Designing a minibinder for the flagellar assembly factor FliW

The site on FliW poses a mixed chemical problem. Its middle is an oily patch built from the side chains of neighboring strands, and its rim carries both acidic and basic residues. A binder has to cover the patch with well-fitted nonpolar groups and also place the right charge opposite each charged neighbor. The target is FliW from Bacillaceae, a protein that helps bacteria build their flagella. Every structure and every outcome described here is computed, and nothing has been measured.

Target sequence (FliW): MQIETKLFGQVEINEDDVFHFSSGLPGFEQEQQFILLPIDEAGIYQSMQSVQNANVALIVTNPYVFFKDYEFTIDASTLNSLEIETKQQVTVFTVLTLQDPFASTTANLQAPIIVNHTNNKGKQMILTDTLYTTKHPIMPNGKDVHADAHSQS
Starting binder sequence (67 residues): REIKFSKQDMITIEELYEIFKKLNKDGGEFWEIAKKIIERLKSSGIERISFGEAPEILKIIKRIAKQ

Computed backbone of the complex, before any changes:
Amino acid sequence: MQIETKLFGQVEINEDDVFHFSSGLPGFEQEQQFILLPIDEAGIYQSMQSVQNANVALIVTNPYVFFKDYEFTIDASTLNSLEIETKQQVTVFTVLTLQDPFASTTANLQAPIIVNHTNNKGKQMILTDTLYTTKHPIMPNGKDVHADAHSQS
Amino acid sequence: REIKFSKQDMITIEELYEIFKKLNKDGGEFWEIAKKIIERLKSSGIERISFGEAPEILKIIKRIAKQ
């Protein structure tokens, strides 16, 4: 099928590759169907694109690219709604807020996107009782980010 | 019930390499593309991926190979 995207124009997709977010995403509750479109050759960065609205897309990546020790609890509500039975069914994405320079880009570690890859059901889960925030720098060793943190001690 | 999820619940790039090797024992165009993709992931500092990312990468490989 053909869809419209702001980033890629018109794109041919397979209906079997569509992800279903029955509650949508926070801020986009009416968008229930998404497709992953690779931005780079290897798909390290992807556009999570609404199938029906060309103007709705989130930039996502594997959080373990930048946050090796990231861990969280998947609650019972999420396990039930996504029909998750084993950890091997789980795919995790984090939403990026792109910045200029790119080294200042942040990841929302407080609200991971959880997908059951065996049925393509997904949900953005809001973590509670966590020190993770919505704006974790992906490159904390960048000079500009480090300079700002130094001024607050 | 709840479950805890961490990097230990993911596959390594080495395990991904073995998965793709088993899918293409004959070493054709698929395997050459798969090796290039895996080297790109390694050079970008990626050590682990979710189990569900393997089929997404497979789709990328097949698109390049026109399958």
């Amino acid at each position: 099928m053909q869809i419209e995207t702001k980033l890629f124009g018109q794109v041919e997709i397979n209906e079997d590759d569509v992800f279903h977010f029955s509650s949508g995403l926070p801020g986009f509750e009416q968008e229930q169907q998404f497709i992953l479109l690779p931005i780079d050759e290897a798909g390290i960065y992807q556009s999570m694109q609404s199938v029906q609205n060309a103007n709705v897309a989130l930039i996502v990546t594997n959080p373990y690219v930048f946050f090796k020790d990231y861990e969280f609890t998947i609650d019972a509500s999420t396990l039930n709604s996504l029909e998750i039975e084993t950890k091997q069914q789980v795919t995790v994405f984090t939403v990026l807020t792109l910045q200029d320079p790119f080294a200042s880009t942040t990841a929302n570690l407080q609200a991971p996107i959880i997908v059951n890859h065996t049925n393509n059901k997904g949900k953005q889960m809001i973590l509670t009782d966590t020190l993770y925030t919505t704006k974790h720098p992906i490159m904390p060793n960048g000079k500009d980010v480090h300079a700002d943190a130094h001024s607050q001690s | 019930r709840e479950i805890k999820f961490s990097k230990q619940d993911m596959i390594t790039i080495e395990e991904l390499y073995e998965i793709f090797k088993k899918l293409n024992k004959d070493g054709g165009e698929f395997w050459e593309i798969a090796k290039k993709i895996i080297e790109r992931l390694k050079s970008s500092g990626i050590e682990r991926i979710s189990f569900g990312e393997a089929p997404e990468i497979l789709k990328i490989i097949k698109r390049i190979a026109k399958q």

In the starting model, the binder's first strand lies along the target. Its F5 covers target residues F72, I74, V90 and V92, while I3 sits against I74, L79 and K87. Charge pairs surround this core: binder K4 with target E71, K7 with D69, D9 with K87, R40 with E41, and K59 with D17. Helices 2 and 3 and the loop between them supply the rest of the contact. Each round below changes the parent sequence, meaning the best design so far.

Round 1 tests F5M + L41M. The pair is expected to reduce affinity sharply, and the parent sequence stays. F5 is the strand residue at the center of the oily patch, and L41, on helix 2, touches target I44. With both changed, the model no longer places the binder confidently, so there are no new contacts to compare. Methionine is nonpolar but lacks phenylalanine's flat ring, which may matter at position 5, though the pair cannot show which change does the harm.

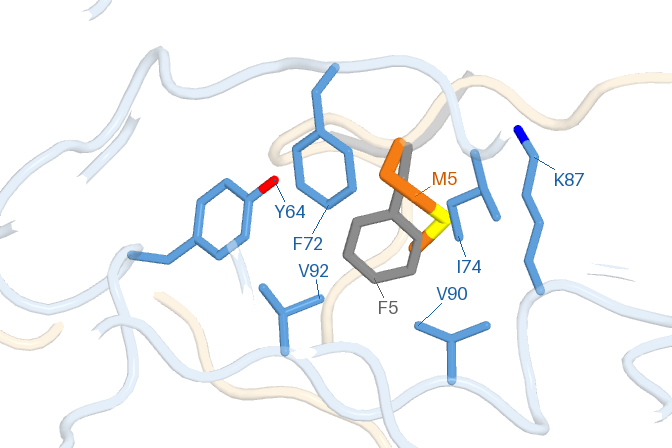
F5M on the binder, with the old side chain in gray, the new one in orange, and target residues Y64, F72, I74, K87, V90 and V92 in blue. Only one of the repeated predictions is pictured each time, with dashes for its possible hydrogen bonds; a bond that most other predictions lack is treated as absent in the text.

Round 2 tests F5L + G52Y. It comes out far behind in the prediction, and the parent sequence is kept. Leucine at position 5 is again nonpolar without a ring. G52, at helix 3, gives a backbone hydrogen bond to target T91 in the parent, and tyrosine puts a large side chain where there was none. Either change could be responsible, since the binder's placement is again uncertain.

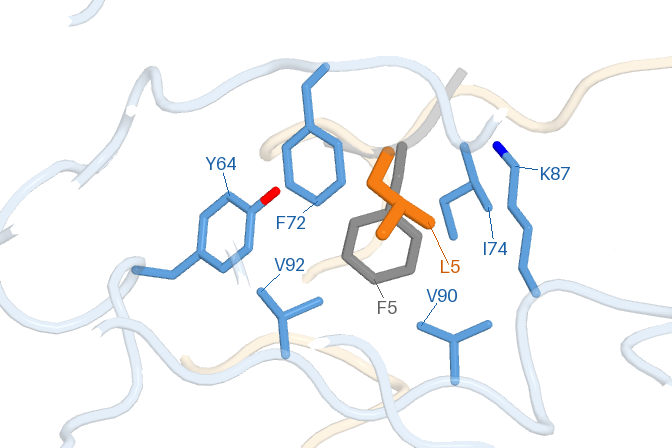
F5L on the binder, near target residues Y64, F72, I74, K87, V90 and V92.

Round 3 tests M10W + I60Y. The predicted effect is strongly negative, so neither change is carried forward. M10, in a loop, rests on target Y64, and I60, on helix 3, rests on target P38. Both replacements are larger and aromatic, and added bulk may be hard to fit at one site or both. Without a dependable model of the changed complex, that remains a guess.

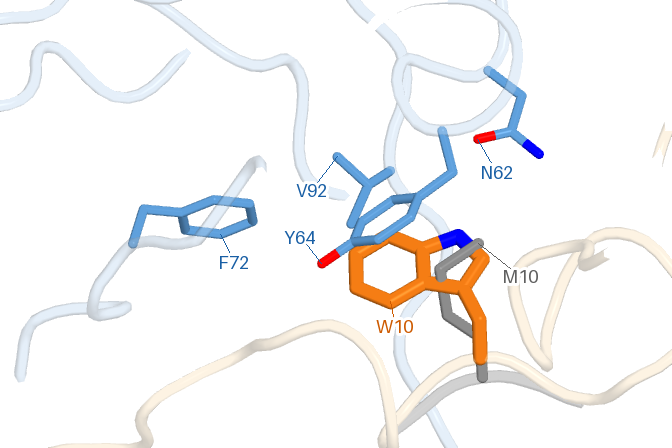
M10W on the binder, near target residues N62, Y64, F72 and V92.

Round 4 tests F5M + R48L. This too is expected to hurt badly, and the parent sequence stands. R48 is a loop residue whose backbone hydrogen-bonds to target N62; the change to leucine removes its positive charge. F5M takes the ring away from the oily patch, as before. The binder is not placed with confidence, and the contacts cannot divide the blame.

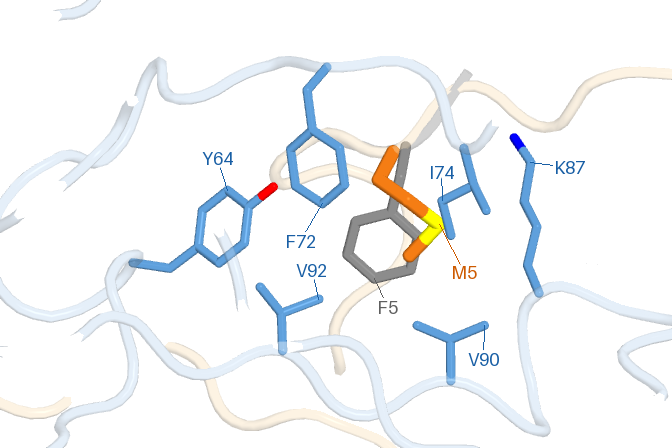
F5M on the binder, in the background of round 4, near target residues Y64, F72, I74, K87, V90 and V92.

Round 5 tests K36R. The modelled interaction gets stronger, and K36R joins the parent sequence. K36, on helix 2, has no steady contact with the target, whereas R36 forms a salt bridge with target E41. Binder residues I37 and I64 also come to rest against E41. Both side chains are positive, so the gain probably reflects arginine's larger, differently shaped charged group finding the acid.

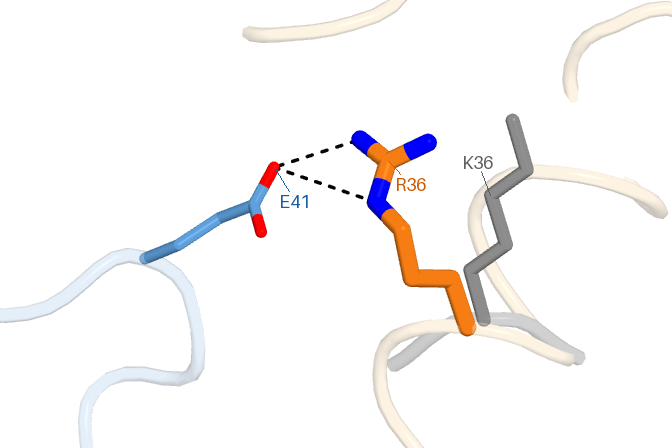
K36R on the binder, near target residue E41.

Round 6 tests F5I + E56Q. The pair is expected to reduce affinity by a wide margin, and the parent sequence is unchanged. I5 keeps the strand pairing with F72 and touches I74 and V90, but loses V92. On helix 3, E56 had only slight contact with F19 and L36, while Q56 hydrogen-bonds to target Q46. Elsewhere, I3 loses I74 and S6 loses E71. The new hydrogen bond evidently does not make up for the losses, though the size of the drop is not fully explained.

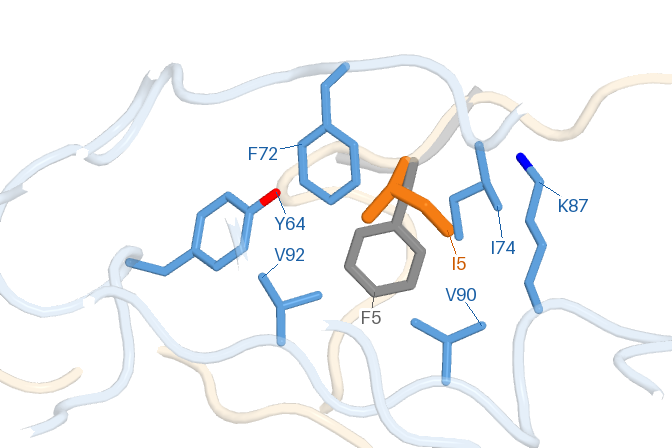
F5I on the binder, near target residues Y64, F72, I74, K87, V90 and V92.

Round 7 tests K4I. It comes out behind in the prediction, and K4 remains. This strand residue pairs its positive charge with target E71, and its backbone hydrogen-bonds to K87. I4 keeps the backbone bond and still touches E71, but the salt bridge is gone. F5 gains contact with Y64 and I74, while S50 loses its hydrogen bond to the backbone of V92. The likeliest reason for the decline is that an uncharged side chain cannot answer the acid.

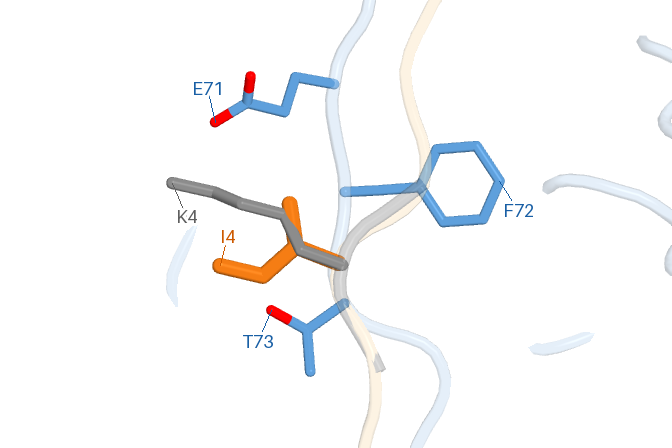
K4I on the binder, near target residues E71, F72 and T73.

Round 8 tests S44N + I46V. The pair is expected to enhance affinity, and both changes enter the parent sequence. S44, at helix 2, had only glancing contact with target I44 and V65; N44 settles against I44. V46, in the following loop, still covers I44 and V65 with a slightly smaller nonpolar side chain. Around them, F5 reaches Y64, L41 reaches A42 and E47 reaches K68, while R40 loses A42. Asparagine's extra size may help it touch I44, but the two changes were never separated.

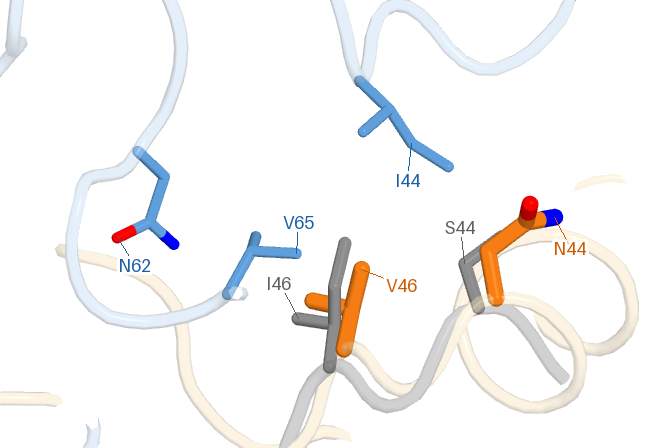
S44N and I46V on the binder, near target residues I44, N62 and V65.

Round 9 tests K7F + R48K. The prediction barely moves, and the parent sequence stays. K7, in the loop after strand 1, touches Y64 and forms a salt bridge with D69. F7 gives up that charge pair but rests on both Y64 and K68. K48 keeps the backbone hydrogen bond to N62, while G45 loses its own to K68. One reading is that the added aromatic contact roughly pays for the lost charge pair.

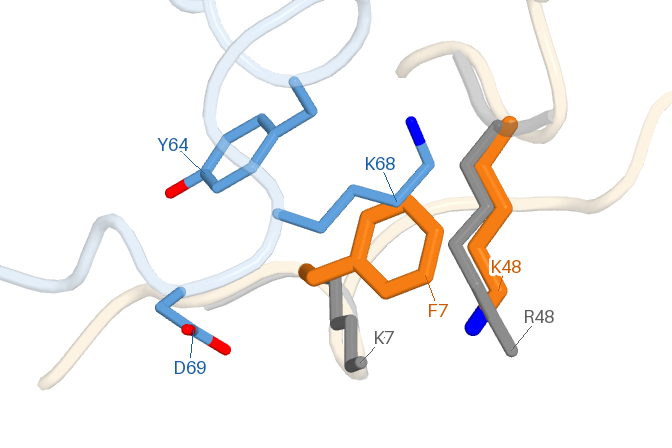
K7F and R48K on the binder, near target residues Y64, K68 and D69.

Round 10 tests F5I + K7F. The predicted affinity is about level with the parent sequence, which is retained. I5 keeps its strand pairing with F72 and gains I74, but drops Y64 and V92. F7 again trades the salt bridge with D69 for contact with K68 as well as Y64. R1 loses its backbone pairing with A76, I3 swaps I74 for T86, and G45 loses its bond to K68. A ring at position 7 may partly stand in for the one missing at position 5, but this pair alone cannot establish it.

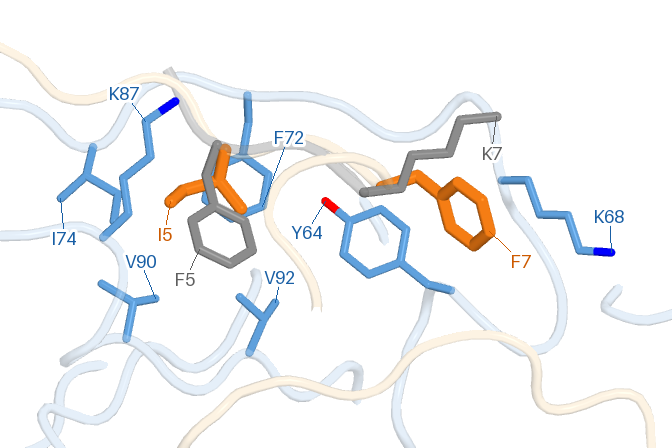
F5I and K7F on the binder, near target residues Y64, K68, F72, I74, K87, V90 and V92.

Round 11 tests F5I by itself. The modelled interaction gets weaker, and F5 is kept. I5 still pairs with F72 through the backbone and touches F72, I74, K87 and V90, yet it no longer reaches Y64 or V92, and I3 loses I74. Here the change is isolated, so the predicted loss belongs to it. Isoleucine is smaller than phenylalanine and has no ring, which plausibly leaves the aromatic part of the patch less well covered.

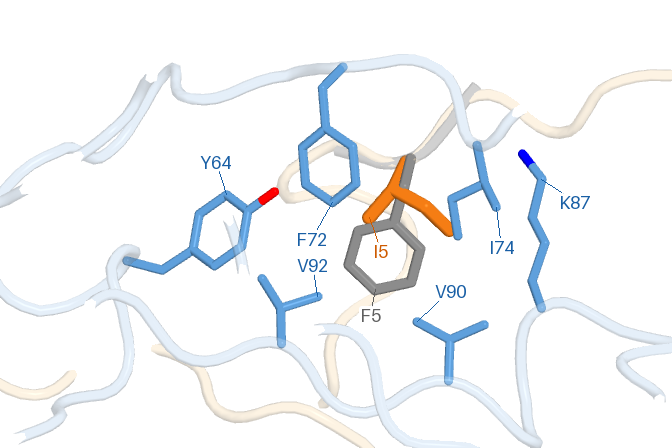
F5I alone on the binder, near target residues Y64, F72, I74, K87, V90 and V92.

Round 12 tests E53Q + P55K. The pair comes out ahead in the prediction, and both changes are carried forward. On helix 3, E53 hydrogen-bonds to N62; Q53 keeps that bond, adds one to the backbone of V92 and touches T91. P55 had no steady contact, while K55 hydrogen-bonds to H117, at both its side chain and its backbone. E56 also meets L36. In exchange, E47 loses its salt bridge with K68, R48 its backbone bond to N62, and S50 its contact with T91. The new polar contacts probably outweigh these losses, but the credit is shared.

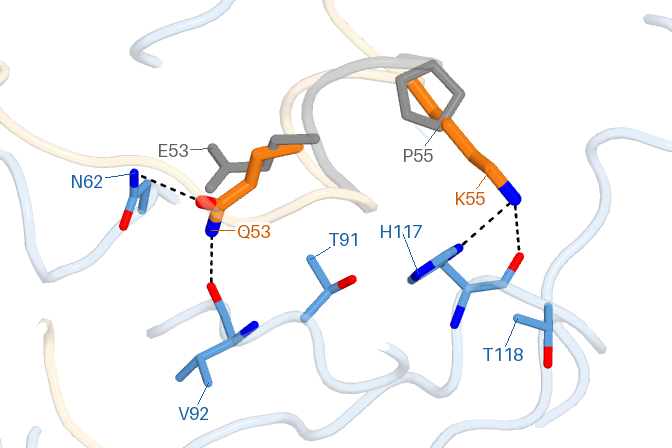
E53Q and P55K on the binder, near target residues N62, T91, V92, H117 and T118.

Round 13 tests I3T + F5Y. There is no clear change in predicted affinity, and the parent sequence stays. T3 keeps the strand pairing with I74 and the contact with L79, but its side chain no longer covers I74 or K87. Y5 holds all of F5's contacts, adds I74, and hydrogen-bonds to the backbone of V90. R40 also touches E41. Tyrosine keeps the ring and adds a polar group, so a gain at position 5 may be offsetting a loss at position 3.

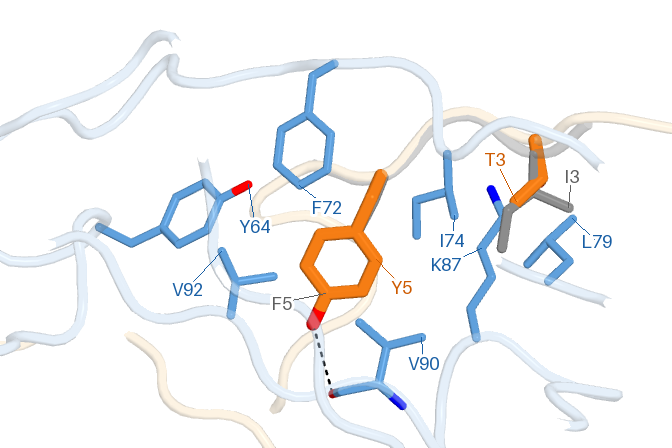
I3T and F5Y on the binder, near target residues Y64, F72, I74, L79, K87, V90 and V92.

Round 14 tests E56W. It is expected to hurt, and E56 remains. E56 rests on target L36, whereas W56 turns up against D17 and F19. S50 gains a hydrogen bond to T91, but Q53 loses its bond to the backbone of V92 and K59 loses packing against D17. Tryptophan is much larger than glutamate, and its bulk may disturb these neighboring contacts.

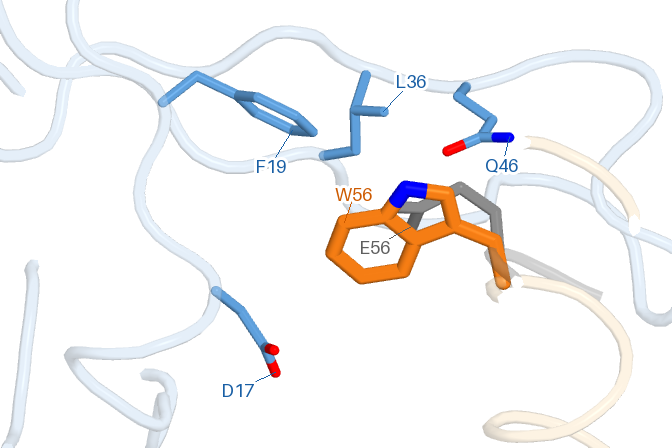
E56W on the binder, near target residues D17, F19, L36 and Q46.

Round 15 tests K4F + I49Y. The predicted effect is negative, and the parent sequence holds. F4 keeps the backbone bond to K87 and touches E71 and F72, but it cannot form the salt bridge with E71. I49, in the loop before helix 3, only grazes N62, and Y49 has no steady contact at all. R48 and S50 gain hydrogen bonds to N62 and T91, while S6 loses E71. The missing positive charge at position 4 is a likely contributor, though I49Y could also play a part.

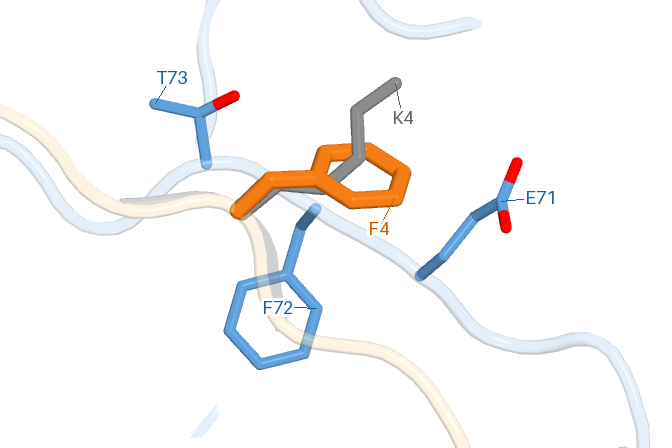
K4F on the binder, near target residues E71, F72 and T73.

Round 16 tests I3A + K4D. The pair is expected to reduce affinity severely, and neither change is kept. Alanine leaves little side chain to cover I74, L79 and K87, and aspartate sets a negative charge near the negative E71. Both should be unfavorable, but with no trustworthy placement of the binder their shares cannot be told apart.

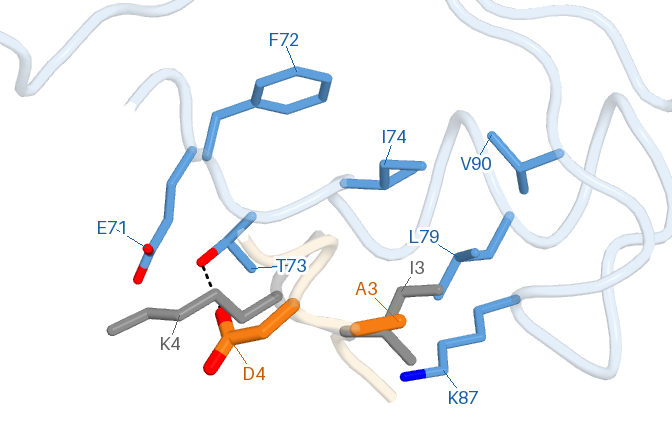
I3A and K4D on the binder, near target residues E71, F72, T73, I74, L79, K87 and V90.

Round 17 tests E47D. The prediction comes out essentially even, and the parent sequence keeps E47. This loop residue rests against target K68, and D47 forms a salt bridge with it instead. R40 also touches E41. Both side chains are acidic and suit a basic neighbor, which fits the small difference.

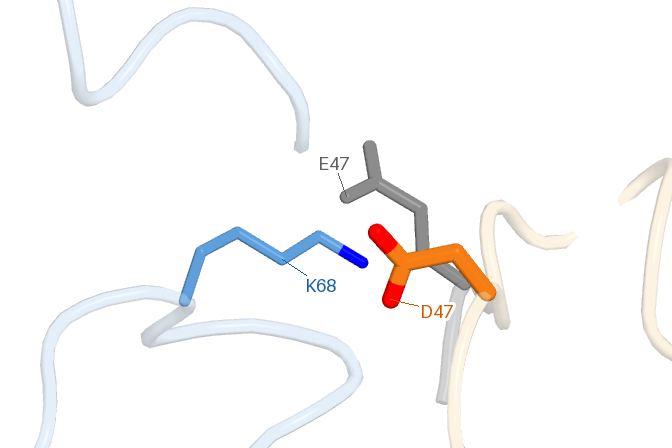
E47D on the binder, near target residue K68.

The best design overall is therefore the parent sequence set in round 12, carrying K36R, S44N, I46V, E53Q and P55K. Its predicted affinity is far better than that of the starting binder, and its modelled interface is confident.

Final binder sequence: REIKFSKQDMITIEELYEIFKKLNKDGGEFWEIAKRIIERLKSNGVERISFGQAKEILKIIKRIAKQ

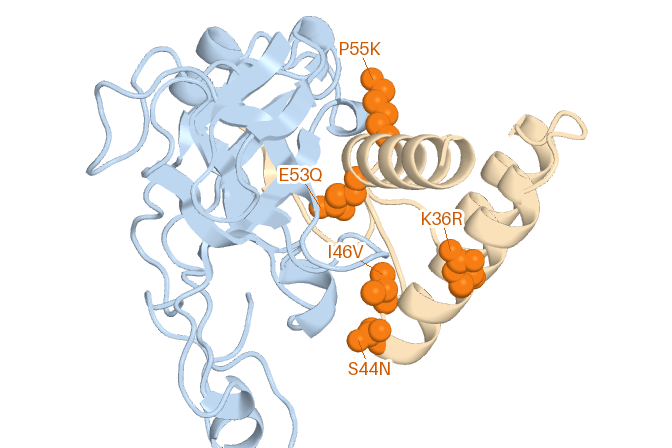
The whole final complex, with the target in pale blue, the binder in pale orange, and the side chains that differ from the start as orange spheres.

What this target wants, as far as the predictions go, is an aromatic side chain at position 5 over Y64, F72, V90 and V92. Isoleucine alone is expected to weaken binding there, and methionine and leucine fail in company, while tyrosine is tolerated alongside I3T. Position 4 favors a positive charge facing E71: isoleucine alone is expected to hurt, and the pairs containing phenylalanine or aspartate also fall behind. Position 3 seems to need some bulk, since threonine passes and alanine does not, although each was tested with a partner.

On helix 2, arginine at position 36 is favored opposite E41. On helix 3, glutamine at 53 and lysine at 55 are favored as a pair, reaching N62, V92 and H117. Asparagine at 44 with valine at 46 is likewise supported only as a pair. Position 47 accepts either acid near K68, and position 7 accepts lysine or phenylalanine in the combinations tried.

The predictions advise against tryptophan at 56, and against trading the charge at position 4 for greasy contact. Pairs that alter M10 and I60, or G52 or L41 together with F5, also do badly, so those positions are best left alone until each change is tested singly.